# An antibody Fv against a bacterial monooxygenase

The target is a protein from Chromobacteriaceae annotated as an antibiotic biosynthesis monooxygenase, possibly one domain of it. The binding site combines a strand surface with a neighbouring helix.

Target sequence: MKPLHATSALPCWVVRLIATSPALAGLSVSALRLASGQPGCLGGDAVEQLTYWDSVEAIAAWRDQVEQLVRQRLGRGAAGFEFAVSRRQAEDACA

Starting Fv: VH: QVQLQESGPGLVKPSETLSLTCTVSGGSVKDHYRSWIRQPPGKGLEWIGYILYLISRNYNPSLRSRVTISVDTSKNQFSLKLSSVTAADTAVYYCARIETSEVFDTYAFDIWGQGTMVTVSS VL: DIQMTQSPSSLSASVGDRVTITCQASQDIDNRLNWYQQKPGKAPKLLIYDASSLHTGVPSRFSGSGSGTDFTFTISSLQPEDIATYYCQQSSNGLLTFGLGTKVDIK

Backbone model:
Amino acid sequence: MKPLHATSALPCWVVRLIATSPALAGLSVSALRLASGQPGCLGGDAVEQLTYWDSVEAIAAWRDQVEQLVRQRLGRGAAGFEFAVSRRQAEDACA
Amino acid sequence: QVQLQESGPGLVKPSETLSLTCTVSGGSVKDHYRSWIRQPPGKGLEWIGYILYLISRNYNPSLRSRVTISVDTSKNQFSLKLSSVTAADTAVYYCARIETSEVFDTYAFDIWGQGTMVTVSS
Amino acid sequence: DIQMTQSPSSLSASVGDRVTITCQASQDIDNRLNWYQQKPGKAPKLLIYDASSLHTGVPSRFSGSGSGTDFTFTISSLQPEDIATYYCQQSSNGLLTFGLGTKVDIK
């Protein structure tokens, strides 16, 4: 059985979503679902807390939604998620 | 191949603002974290801060009140401004690229500029 | 803030000797520790990331180990071109801190 990989001709960004507290860990599923509805999201991995993007502009829009979610659920003084971003080349494939 | 080149005045007067620019070639400035590091003569390395265009920025707490790092995507450059300088700010200033590791999300400086000496003197 | 205690501050060794440098973090940083080489008048160069992963193009005589708070950098057989200052650097919690450096000379 051959693995199904999309070879991207364009580079992509990878973001690991890191919960800095148990309260934030409880919101990870909701935060990742916001990514799937965001234009420019290429996919995700809920187990590894990864999302894949075609631009930094798309990531910024998603991060703003996540920060709003955190404020709504945990209050304005709550610490937010850490977004660890890396750039991948076409050979590393996104998704 | 990716290259980073610092530019800016080598001499700055006390109380003024140190301003440096790093020109990125062989890649887009918005693709990676961009960072400034400095090294006083005969001393060790000190991280100043980083920026990821539109996403995040973070600064060394000891310098945070005086530091601004920004990106100019149209010129493919990023910059450092350090306000209210003193003789203690005399150093070689490096720009660098940060790469994030896959397993541990370690921030590593994998590409450096050549460095530029900035002297703070009356 | 996370402090990095690097030792020794300097050392001298003969060509072919095994050289060991240590860094200790003031709190647990997992494997988020890098090692750099800086030759006089030059920019630093990344050697090792994630405590033990060799950066592309770095000779295999360089290695790193450790996790948590205690980290070791080793040159298995010192060469004349390894004269440099070596730095560790941590990146936990979005803040980056260098050790003070270890100057390595040939005697």

Numbering runs sequentially along each chain. H: and L: mark the binder's heavy and light chains, and target residues have no prefix. All structures and effects on binding come from computation, not experiment. Each step modifies the best design so far, called the template.

## Contacts with the strand and helix

Step 1 introduces H:Y33F/H:L54F. In CDR-H1, H:Y33 rests on V85 and hydrogen-bonds to the backbone of F83 and V85. In CDR-H2, H:L54 lies against E57, its backbone bonding to R63. The change is predicted to hurt binding, and the starting design remains the template. The variant has no reliable pose. Phenylalanine lacks the hydroxyl that can bond to the strand, although extra bulk at H:54 could also be responsible.

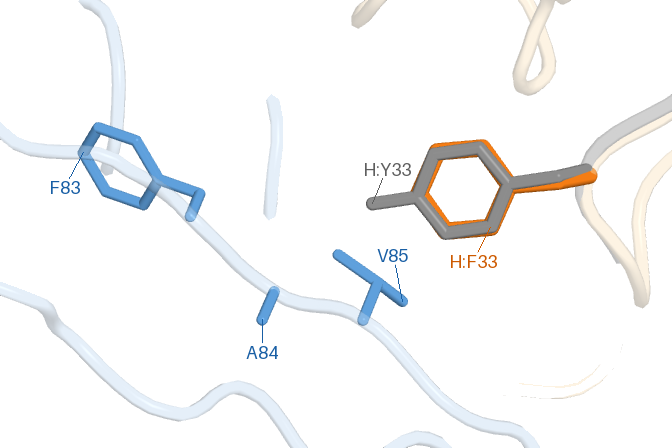
H:Y33F overlaid on the template's pose near F83, A84 and V85, with the old side chain gray, the new one orange and target residues blue. Throughout, dashed lines are the polar contacts of just the one model drawn; only those that persist from model to model count as bonds in the text.

Step 2 tests H:K30R/H:T100I. H:K30 forms a salt bridge with E57, and H:T100, in CDR-H3, hydrogen-bonds to the V85 backbone. Predicted binding drops, and the pair is discarded. Its placement is uncertain. Arginine keeps the charge whereas isoleucine removes a hydroxyl, making H:T100I the likelier, though unproven, cause.

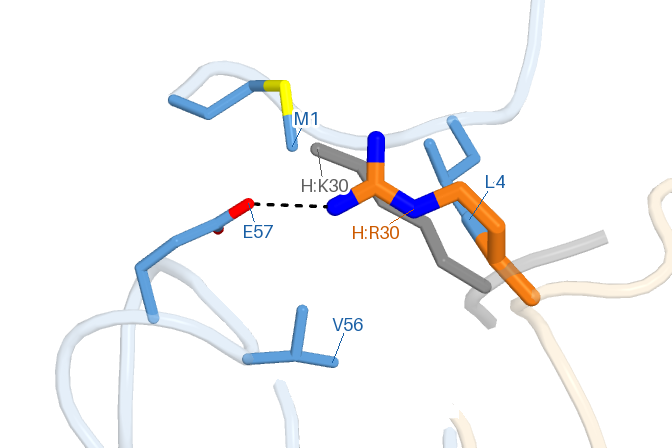
H:K30R near V56 and E57.

Step 3 makes H:H32N/H:Y53D, replacing a histidine that grazes R87 and a tyrosine that leans on V56. Binding-wise, the modelled variant is impaired, so the template stays. No dependable pose emerges. Aspartate may be a poor partner for nonpolar V56 and acidic E57, but the substitutions are not tested separately.

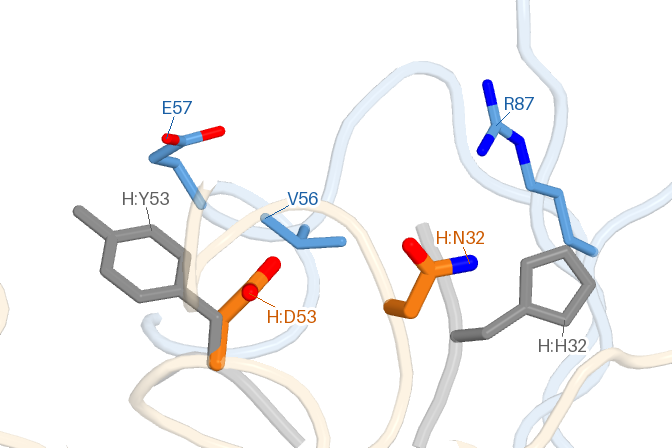
H:H32N/H:Y53D with V56, E57 and R87.

## Around R16 and W13

Step 4 alters CDR-H3 with H:D105E/H:Y107F. H:D105 forms a salt bridge with R16 and contacts I18 and A84, while H:Y107 only brushes E82, F83 and A84. With these substitutions, the Fv is expected to become a tighter binder, and it is the new template.

H:E105 retains just the salt bridge, H:F107 has no stable contact, and the pose shifts. The H:D31 backbone and H:H32 now hydrogen-bond to R87, and H:L52 gains contact with W13. H:D31 loses its packing and salt bridge with R87, and H:Y33 its bond to F83. The longer acid may let the Fv settle differently while still reaching R16, but neither substitution can be credited alone.

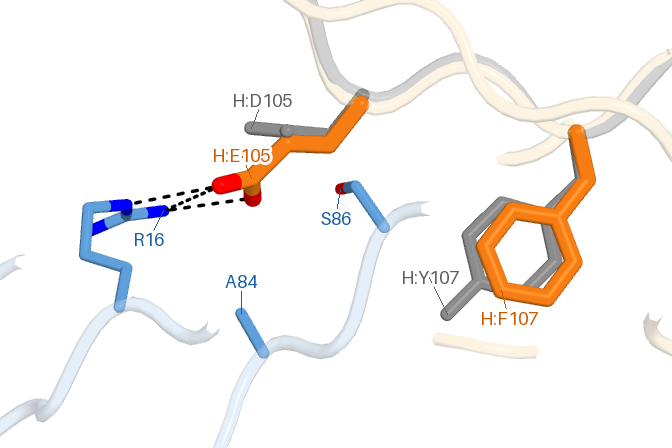
H:D105E/H:Y107F near R16, A84 and S86, with the previous binder overlaid on the new pose.

Step 5 applies H:L54M/H:E105R to the leucine against E57 and the glutamate paired with R16. The change is predicted to hurt binding severely and is dropped. The model cannot place the variant with confidence. Putting a positive charge opposite R16 probably turns attraction into repulsion, with methionine's share unknown.

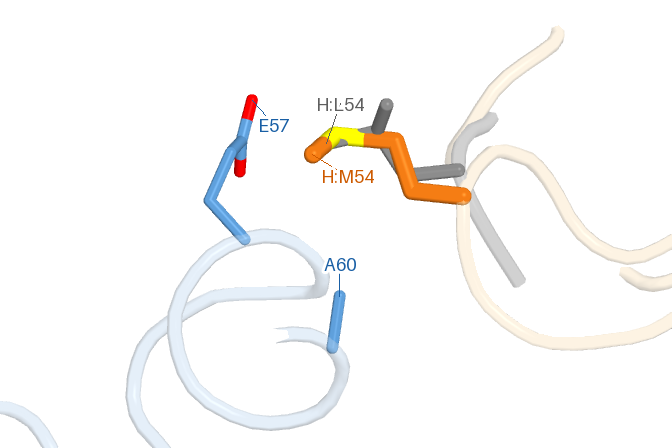
H:L54M beside E57 and A60.

In step 6, H:L52K replaces a leucine nestled among W13, V56 and V85. Computed binding drops sharply, and leucine is kept. No convincing pose is found, plausibly because lysine brings a charge into a hydrophobic cluster that offers no compensating partner.

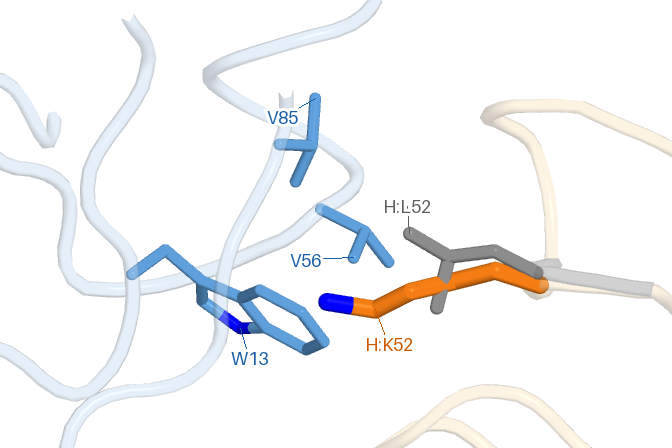
H:L52K overlaid on the template's pose, with W13, V56 and V85.

## The R88 edge and the flank of CDR-H2

Step 7 introduces H:E102Y in CDR-H3, where the glutamate lies against R88 and forms a salt bridge with it. The variant is improved in predicted binding and becomes the template. Tyrosine contacts both V14 and R88 and hydrogen-bonds to the arginine. A broad ring with a polar tip apparently offers more here than charge pairing does.

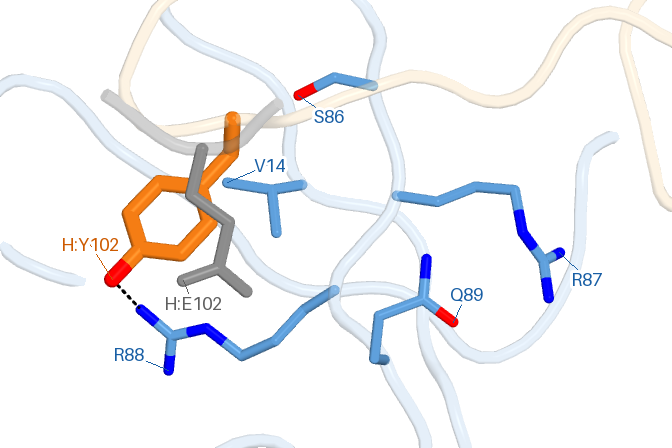
H:E102Y with V14, S86, R87, R88 and Q89.

Step 8 makes H:R57T at a CDR-H2 position with no persistent target contact. Once it is introduced, the Fv is predicted to be a tighter binder, and threonine is carried forward. The new residue has no lasting contact either, so the contacts do not explain the gain.

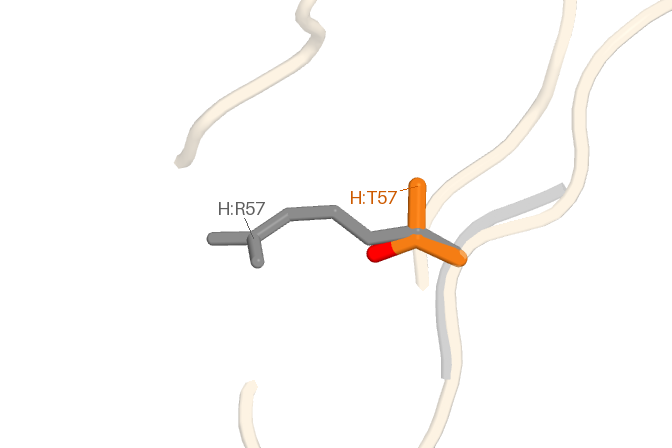
H:R57T, with no target residue close enough to be drawn.

Step 9 tests H:Y102L, replacing the ring that lies on V14 and R88. The change hurts modelled binding, and tyrosine is retained. Leucine touches the same residues, but the hydrogen bond from H:E99 to Q89 disappears. The larger, partly polar tyrosine may hold the loop in a better position.

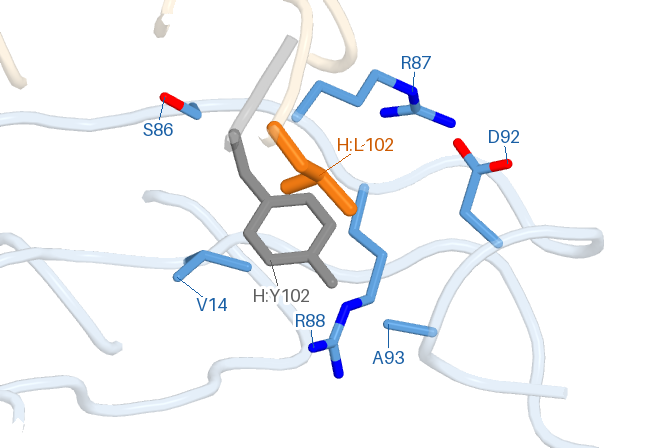
H:Y102L with V14, R88, D92 and A93.

## The helix face and V85

Step 10 combines H:I55T/H:Y102F. H:I55 sits against V56, I59 and A60, with its backbone bonded to R63, and H:Y102 covers V14 and R88. Predicted binding falls steeply, leaving the template unchanged. The variant's pose is unresolved. Threonine would offer the helix less nonpolar surface and phenylalanine lacks the tyrosine hydroxyl, so either could contribute.

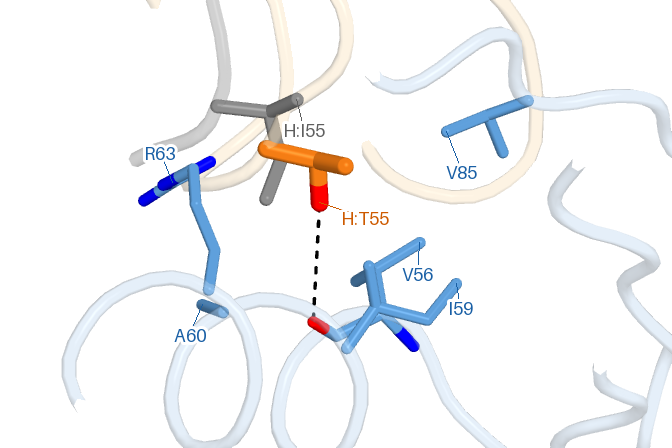
H:I55T with V56, I59, A60, R63 and V85.

Step 11 introduces H:F107S, where the phenylalanine just skims V85. Binding-wise, the variant is computed to be impaired and is set aside. Serine makes no consistent target contact. So little contact is lost that the explanation may lie within the binder, where an aromatic ring could support CDR-H3.

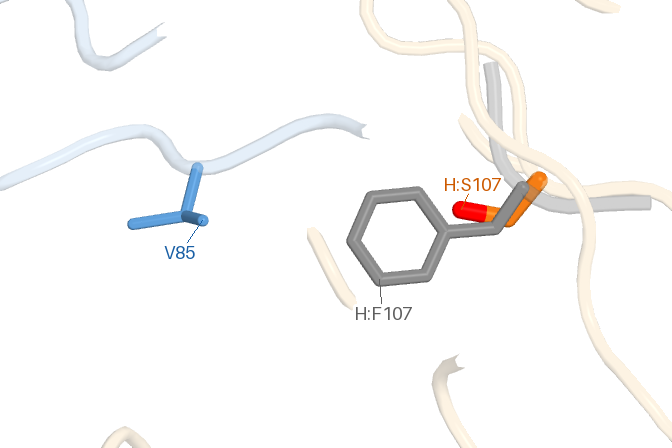
H:F107S near V85.

Step 12 makes H:Y33N, exchanging the tyrosine that rests on V85 and bonds to its backbone. The Fv becomes a much weaker binder in the prediction, so tyrosine stays. No trustworthy pose results. Asparagine can form hydrogen bonds, but it is probably too short to reach the strand and cover V85 as the ring does.

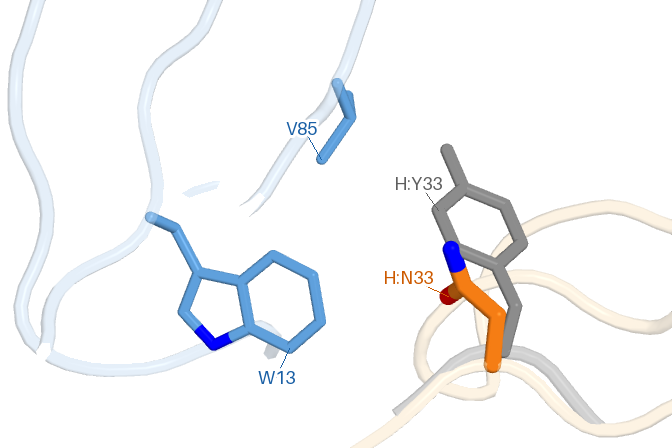
H:Y33N overlaid on the template's pose near W13 and V85.

Step 13 tests H:I55Y at the isoleucine facing V56, I59 and A60. The change is expected to hurt binding greatly and is not adopted. The model again fails to settle on a pose. Tyrosine is probably too bulky for this spot, which together with step 10 suggests a need for a medium-sized nonpolar side chain.

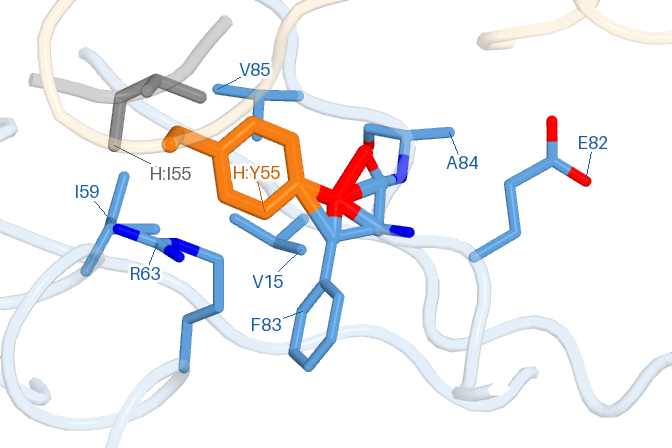
H:I55Y with I59, R63, F83 and V85.

## The strand backbone at F83

Step 14 introduces H:S56K/H:A108S, in CDR-H2 and CDR-H3 respectively. Neither original residue is in sustained contact with the target. Predicted binding rises, and both substitutions enter the template. H:K56 hydrogen-bonds to the F83 backbone, while H:S108 remains unengaged. Lysine's reach is a plausible source of the gain, although no variant isolates it.

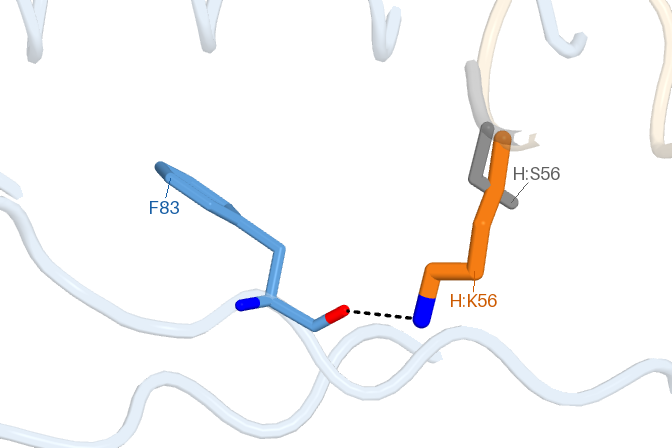
H:S56K beside F83.

Step 15 applies H:Y33R/H:K56R to the residues bonded to the backbone of V85 and F83 respectively. Modelled binding is badly impaired, and the template is kept. The variant cannot be positioned reliably. Arginine at H:33 would replace the ring on V85 with a charged group, a likely problem given step 12, while the effect of H:K56R remains unknown.

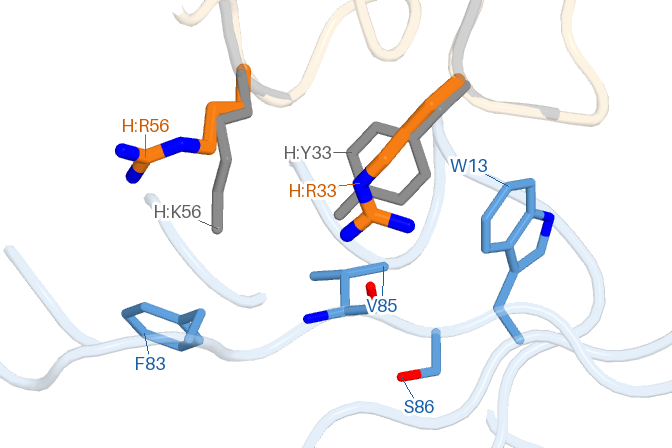
H:Y33R/H:K56R overlaid on the template's pose, with W13, F83, V85 and S86.

## The resulting interface

The best design overall is that of step 14, carrying H:S56K/H:R57T/H:E102Y/H:D105E/H:Y107F/H:A108S. Its interface is modelled with confidence, and its predicted binding is far better than that of the starting Fv.

Final Fv: VH: QVQLQESGPGLVKPSETLSLTCTVSGGSVKDHYRSWIRQPPGKGLEWIGYILYLIKTNYNPSLRSRVTISVDTSKNQFSLKLSSVTAADTAVYYCARIETSYVFETFSFDIWGQGTMVTVSS VL: DIQMTQSPSSLSASVGDRVTITCQASQDIDNRLNWYQQKPGKAPKLLIYDASSLHTGVPSRFSGSGSGTDFTFTISSLQPEDIATYYCQQSSNGLLTFGLGTKVDIK

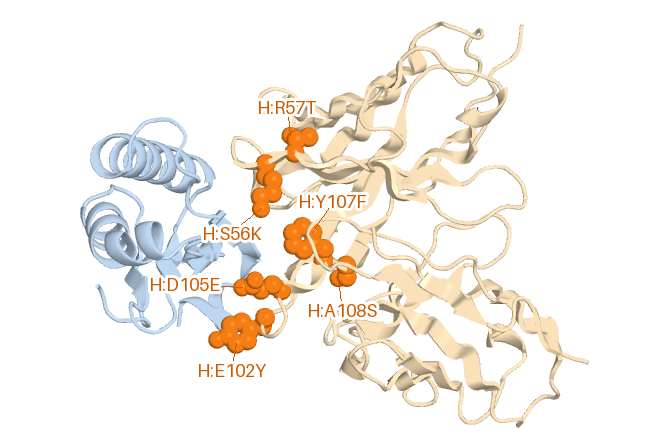
The final complex, with the target pale blue, the binder pale orange and side chains that differ from the start shown as orange spheres.

The predictions favor a heavy-chain interface with a nonpolar centre: leucine at H:52 against W13, V56 and V85, isoleucine at H:55 against the helix, and tyrosine at H:33 covering V85 and bonding to its backbone. H:L54 lies on E57, and the backbone at H:54 and H:55 bonds to R63.

Around this centre, the models favor an acid at H:105 for R16 and tyrosine at H:102, which in the final complex lies on R88 and A93. They retain H:K30 opposite E57, along with hydrogen bonds from H:K56 to the F83 backbone, H:D31 and H:T100 to the R87 backbone, and H:E99 to Q89. An aromatic at H:107 and threonine at H:57 are also preferred, despite little or no direct contact.

The clearest things to avoid, according to the predictions, are a positive charge at H:52, a short polar residue at H:33, a bulky ring at H:55, leucine at H:102 and serine at H:107. Paired substitutions also argue, less conclusively, against a positive charge facing R16 and an acid at H:53.